Side-chain replacements in a minibinder against an Rrf2 family regulator

The target is a bacterial transcriptional regulator of the Rrf2 family, or possibly one domain of it. The binder is a three-helix protein of 82 residues.

Target sequence: MIQLRKDTDQALLILTSLLKQKEGVLVSASAVAENLALPYPTVSKILKALHKYGLLNSVQGPKGGYTVTKACLQMSVGSVIEKIEGPIALTLCTSPHKQTCVSKDSCGIHPHMSVINRMVRGVLMQLPLQALIVPLKKAPKNEDIQAFWQQYFSMESNNFNEAIPR

Starting binder: GHPSVILRIIMLIMRPLYKRLEKVAEKAKEGDEEAEEEYRAIIEVLLALMQLLADYLKEEGYPEQAERIKEARESLRRRASQ

Backbone model:
Amino acid sequence: MIQLRKDTDQALLILTSLLKQKEGVLVSASAVAENLALPYPTVSKILKALHKYGLLNSVQGPKGGYTVTKACLQMSVGSVIEKIEGPIALTLCTSPHKQTCVSKDSCGIHPHMSVINRMVRGVLMQLPLQALIVPLKKAPKNEDIQAFWQQYFSMESNNFNEAIPR
Amino acid sequence: GHPSVILRIIMLIMRPLYKRLEKVAEKAKEGDEEAEEEYRAIIEVLLALMQLLADYLKEEGYPEQAERIKEARESLRRRASQ
Repeated sequence: MIQLRKDTDQALLILTSLLKQKEGVLVSASAVAENLALPYPTVSKILKALHKYGLLNSVQGPKGGYTVTKACLQMSVGSVIEKIEGPIALTLCTSPHKQTCVSKDSCGIHPHMSVINRMVRGVLMQLPLQALIVPLKKAPKNEDIQAFWQQYFSMESNNFNEAIPR
Repeated sequence: GHPSVILRIIMLIMRPLYKRLEKVAEKAKEGDEEAEEEYRAIIEVLLALMQLLADYLKEEGYPEQAERIKEARESLRRRASQ
């Protein structure tokens, strides 16, 4: 099964909320935590990590906060994920880069799981980060998936105008 | 109101994989063994992504949509075994 870590989802949520801001607008850690309904210690830790990775600029002081770096705006979704949690592990098992490949996935259960990981990673590495905050134009060809895709995108479009306050 | 980033990522991955599947399926019909292996691998990825999508939809409070995805997943698996 392909799965992203919960911490990665929270980091991407925080990052995308900052991507929606006007250029140069600083957002405090407390504002991010309040707007996303996430615990402040969690948000503070993630913002510091994102800053350490070069994805955010940080300004200290009472009018300080975070904003997305120009370098981050040029990155792919896959590159951002790998900065946050290391090489993309698209199974329930551990990342092959951080730990040895002798973990559960390295048991060699299915050779095509390696191919699956490479294909998904390849797509993620070609997907611009901005794709996370703009509507998709077209759904997959399957009728049931296409109907859901259109309904989901309509729901996401309505939520863009109700973006998290600053 | 939070955007579901995981759901969005899953759908963004599935789109180009469906396009690749169509192209590879044409070569597989011509007897290309490497295309047949890639076709099967893409099918396995799509089936895994559909299951993940259904699981997240259920958690996000869309159980009817989750069930439709599961039905579409079984339809794809059945069609691909032919």

The site is largely hydrophobic. It takes in the target's N-terminal region around Leu4, Asp9 and Leu12, a stretch running from His112 to Leu136, and a helix bearing Ile145, Phe148 and Trp149. The binder meets it mainly with its first helix. All structures and binding effects here are computed, not measured, and may be mistaken. Replacements are always in the binder, and each mutant is made from and compared with the template, the best design up to that point.

1. Binder Tyr18 rests on target Ile145, while Ala41 only grazes target Val115, Ile116 and Met119. Introduce Y18W+A41E and the prediction is an improvement in binding. Trp18 keeps the Ile145 contact, and Glu41 reaches Val115. The longer side chain at 41 may fill space that alanine leaves empty, though the two effects cannot be separated here. This mutant becomes the template.

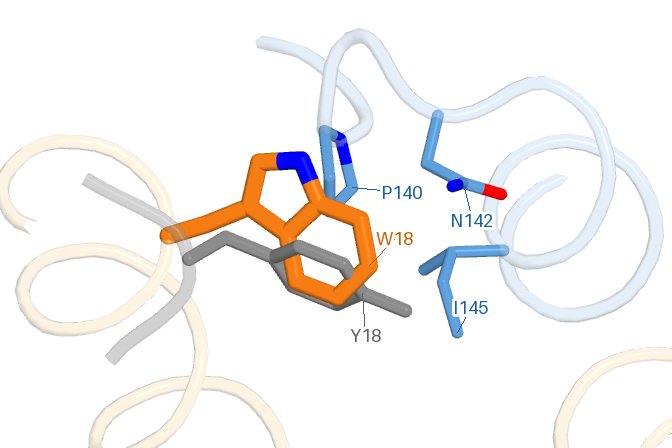
Y18W beside target Pro140, Asn142 and Ile145, with the old side chain in gray, the new one in orange and target residues in blue. These views use one predicted model apiece and draw its polar contacts as dashes; only those that persist from model to model count as bonds in the text.

2. L7M+I13Y+L53M alters three aliphatic contacts: Leu7 with target Tyr152, Ile13 with target Val123 and Leu124, and Leu53 with target Phe148. Next to the template, this mutant is predicted to bind far worse. No reliable binding arrangement emerges. Tyrosine may be too bulky and polar for the place of Ile13, but either methionine could share the blame.

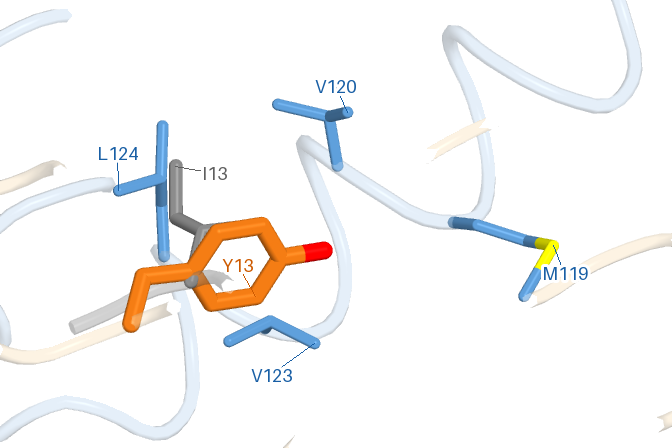
I13Y with target Met119, Val120, Val123 and Leu124.

3. The binder is changed by S4T+I69R, where Ser4 hydrogen-bonds to target Asp9 and Ile69 lies against target Phe148. What follows for predicted binding is impairment. The complex cannot be modelled with confidence. Branching may disturb the small hydroxyl's fit, or arginine may bring charge into a hydrophobic spot. The template stands.

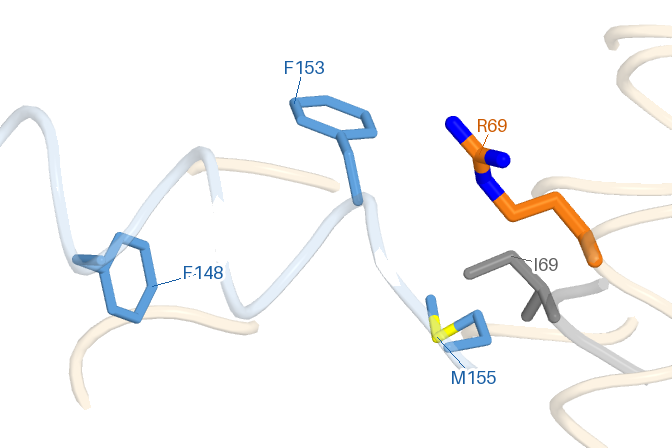
I69R with target Phe148, Phe153 and Met155.

4. Binder Arg8 hydrogen-bonds to the backbone of target Ala131, Leu132 and Val134 and leans on Leu132. With R8Y installed, the design is expected to be a greatly inferior binder, and it is set aside. Its position on the target becomes uncertain. A guanidinium group can donate to several backbone carbonyls at once, which tyrosine's lone hydroxyl cannot, and this probably explains the loss.

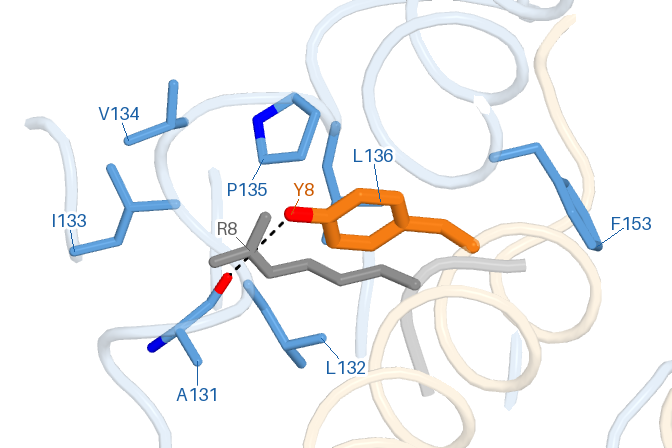
R8Y beside the target segment from Ala131 to Leu136.

5. Binder Leu52 touches target Met1 and Ile2. Introduce L52Q and the result is a gain in modelled binding. The binder shifts, and Gln52 keeps both contacts while adding hydrogen bonds to the backbone of the same residues. A loop leaves its peptide groups free, so an amide likely suits this spot better than a pure hydrocarbon. L52Q joins the template.

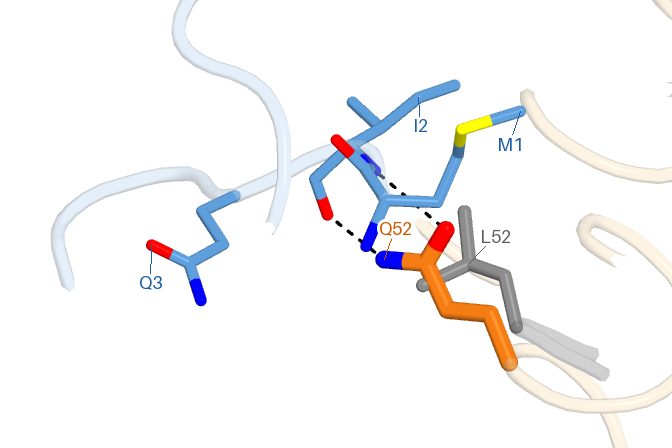
L52Q with target Met1, Ile2 and Gln3.

6. In the template, Leu12 contacts target Ala131 and Leu132, while Trp18 and Glu44 have no stable partner. By comparison, the L12E+W18Y+E44F mutant is predicted to bind better. In a shifted arrangement, Glu12 meets target Leu127, the restored Tyr18 meets target Pro140, Asn142 and Ile145, and Phe44 covers target His112 and Ile116. Burying a phenyl ring is a plausible source of the gain, although no replacement is tested alone. All three are carried forward.

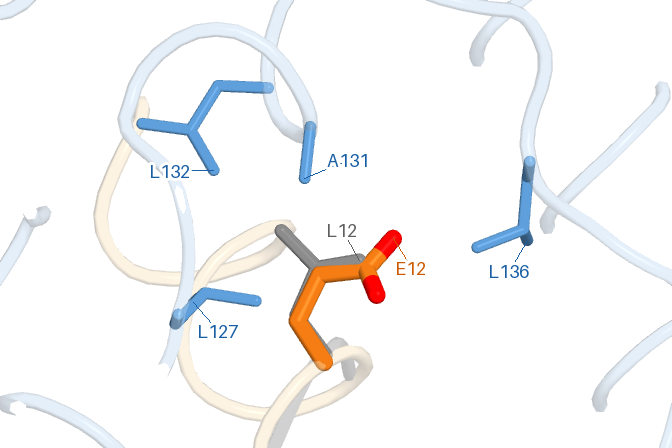
L12E with target Leu127, Ala131, Leu132 and Leu136.

7. Arg15 now lies against target Lys137 and Trp149, and Tyr18 against target Pro140, Asn142 and Ile145. The binder is changed by R15E+Y18F, and a severe impairment of predicted binding follows. The binder moves, leaving Glu15 on target Pro140 and Phe18 on target Asn142, Asp144 and Ile145. Losing arginine's reach to Trp149 may matter, but the contacts do not clearly account for so large a drop. Neither replacement is kept.

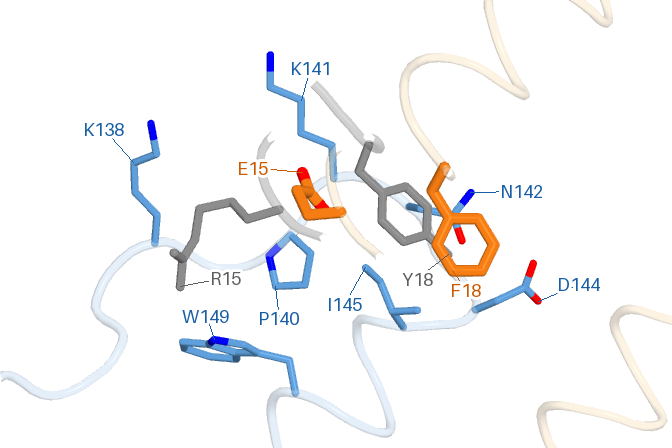
R15E+Y18F with target Pro140, Asn142, Ile145 and Trp149.

8. Binder Arg8 bonds to the backbone of target Ala131 and Val134 and here also pairs with target Glu156, while Arg79 forms a salt bridge with target Asp144. With R8F+R79L installed, the design is computed to be a much inferior binder. It docks differently, with Phe8 against target Leu127, Leu132 and Pro135 and Leu79 lacking a consistent contact. Leu79 may contribute, but the echo of R8Y suggests that aromatic packing cannot replace Arg8's hydrogen bonds. Both arginines stay.

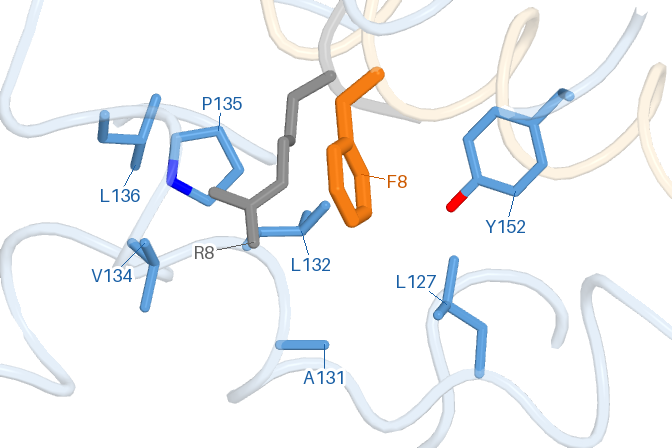
R8F with target Leu127, Ala131, Leu132, Val134 and Pro135.

9. Binder His2 touches target Asn159, Met11 nestles among target Leu136, Phe148, Trp149 and Tyr152, and Ile42 meets target Met119. Introduce H2W+M11L+I42L and predicted binding declines. The binder adopts another orientation, with Trp2 on target Leu136, Ala139, Ile145 and Phe148, Leu11 on Phe148 alone, and Leu42 on target Ile116. Tryptophan may be competing for the patch that methionine occupied. The template is unchanged.

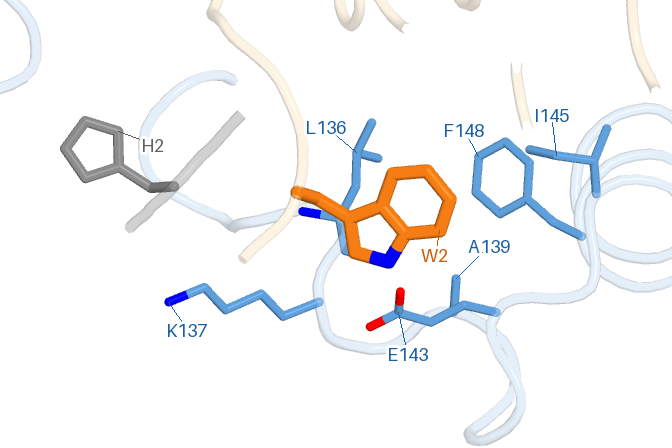
H2W with target Leu136, Ala139, Ile145 and Phe148, the old binder superimposed on the mutant's pose.

10. I6L+M11Y alters Ile6, which contacts target Ile2 and Leu4, and again Met11 in its largely aromatic cluster. Next to the template, the mutant is expected to bind far worse, and it is discarded. The binder shifts and Leu6 scarcely reaches Leu4. Tyr11 holds target Leu136 and Trp149 and adds Ala139, but loses Phe148 and Tyr152. Flexible methionine may fit here better than branched leucine or a rigid ring, though neither alternative is tested singly.

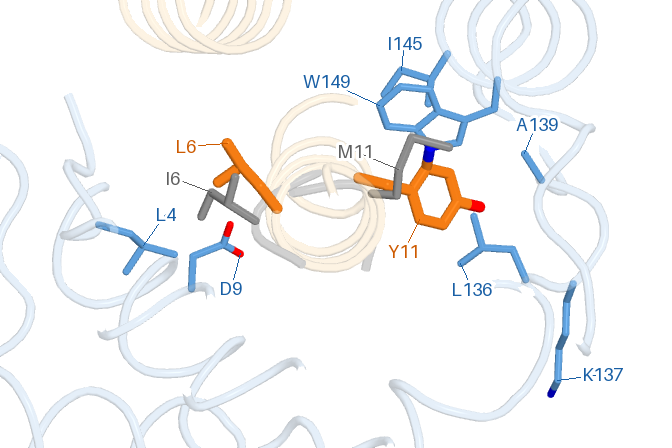
I6L+M11Y with target Leu4, Asp9, Leu136, Ala139 and Trp149.

11. The binder is changed by P3M+L76N, where Pro3 touches target Asn159 and Leu76 just brushes target Asp144. The predicted consequence is a large impairment. No dependable complex is found, and such marginal contacts do not explain why. The cause may lie within the binder, since proline stiffens the approach to the first helix and asparagine is a poor helix former. The mutant is dropped.

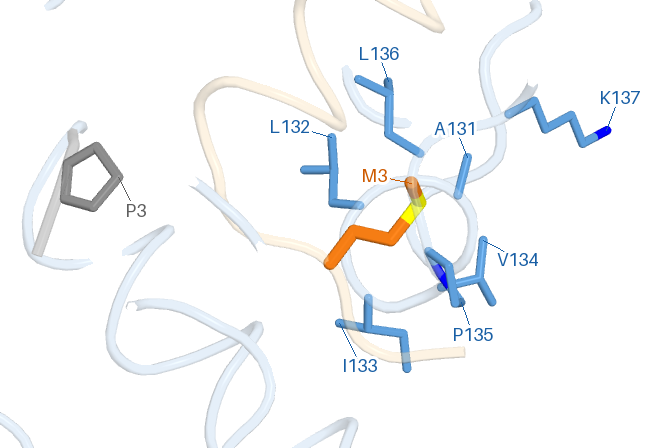
P3M beside target Ala131 to Lys137, the mutant superimposed on the template's pose.

12. Binder Ile6 sits on target Ile2 and Leu4, Glu12 on target Leu127, and Pro16 on target Val123. With I6Q+E12D+P16F installed, the design is predicted to be a roughly equivalent binder. After a shift, Gln6 hydrogen-bonds to the backbone of Ile2 and Leu4, Phe16 spans target Val123 and Gln126, and the shorter Asp12 nearly loses touch. Gains and losses may cancel, and the template is retained.

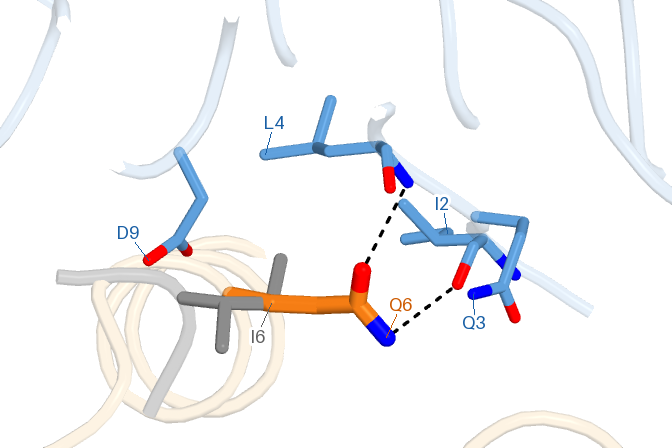
I6Q with target Ile2, Gln3, Leu4 and Asp9.

13. Binder Val5 contacts target Leu12 and Leu13, and Pro16 contacts target Val123. Introduce V5I+P16V and modelled binding improves. Ile5 lies against target Asp9 and Leu12, its backbone hydrogen-bonding to Asp9. Val16 stays on Val123, which binder Leu17 now touches too. The extra carbon at 5 may tighten the packing, or removing a mid-helix proline may restore regular backbone bonding. Both replacements enter the template.

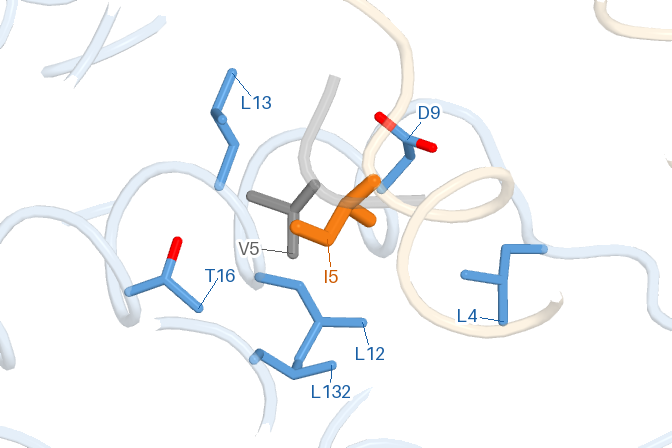
V5I with target Leu4, Asp9, Leu12 and Leu13.

14. Binder Tyr18 now touches only target Pro140. Next to the template, the Y18W mutant is predicted to bind about equally well. Trp18 trades Pro140 for target Ile145, so either ring apparently serves. This hints that A41E drove the gain in mutant 1, although the surroundings have since changed. Tyrosine stays.

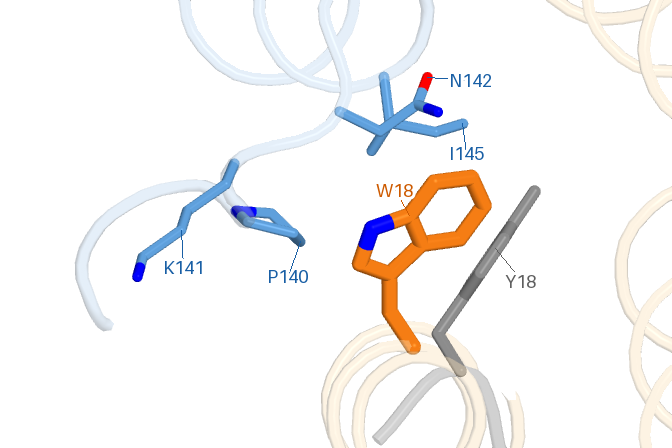
Y18W with target Pro140, Lys141, Asn142 and Ile145.

15. The binder is changed by Y62I, at a loop position with no lasting target contact in the template. There is essentially no net effect on predicted binding. Ile62 is equally detached, which probably explains the indifference, and the replacement is not adopted.

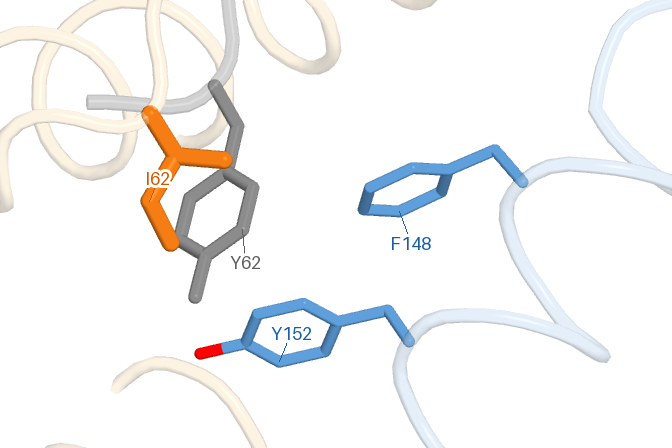
Y62I with target Phe148 and Tyr152.

The best design overall is mutant 13, predicted to bind far better than the starting binder and with a confidently modelled interface. It carries V5I+L12E+P16V+A41E+E44F+L52Q, and position 18 has returned to tyrosine.

Final binder: GHPSIILRIIMEIMRVLYKRLEKVAEKAKEGDEEAEEEYREIIFVLLALMQQLADYLKEEGYPEQAERIKEARESLRRRASQ

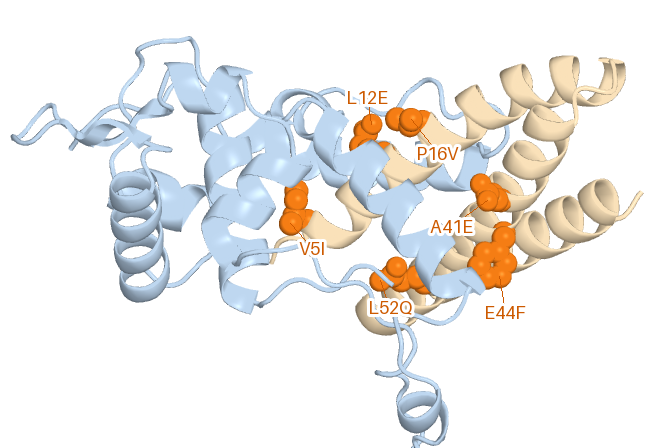
The whole final complex, with the target in pale blue, the binder in pale orange and side chains that differ from the start as orange spheres.

The predictions favor a hydrophobic first helix secured by polar bonds. Binder positions 5, 6, 9, 13, 16 and 17 present aliphatic side chains to target Leu12, Leu4, Leu132, Leu124 and Val123. Met11 fits among target Leu136, Phe148 and Trp149, and position 18 accepts tyrosine or tryptophan. On the second helix, the favored design places phenylalanine at 44 over target His112 and Ile116, and glutamate at 41, where it ends up in a salt bridge with target Arg118.

The clearest evidence, from single replacements, concerns bonds to the target's backbone: the predictions favor arginine at 8 for the segment from Ala131 to Val134, and glutamine at 52 for the N terminus. They argue against an aromatic ring at 8. Less certainly, because these changes came in combinations, they also disfavor tyrosine at 11 or 13, leucine at 11, tryptophan at 2, glutamate at 15, and disturbing Pro3, Ser4, Ile69 or Leu76.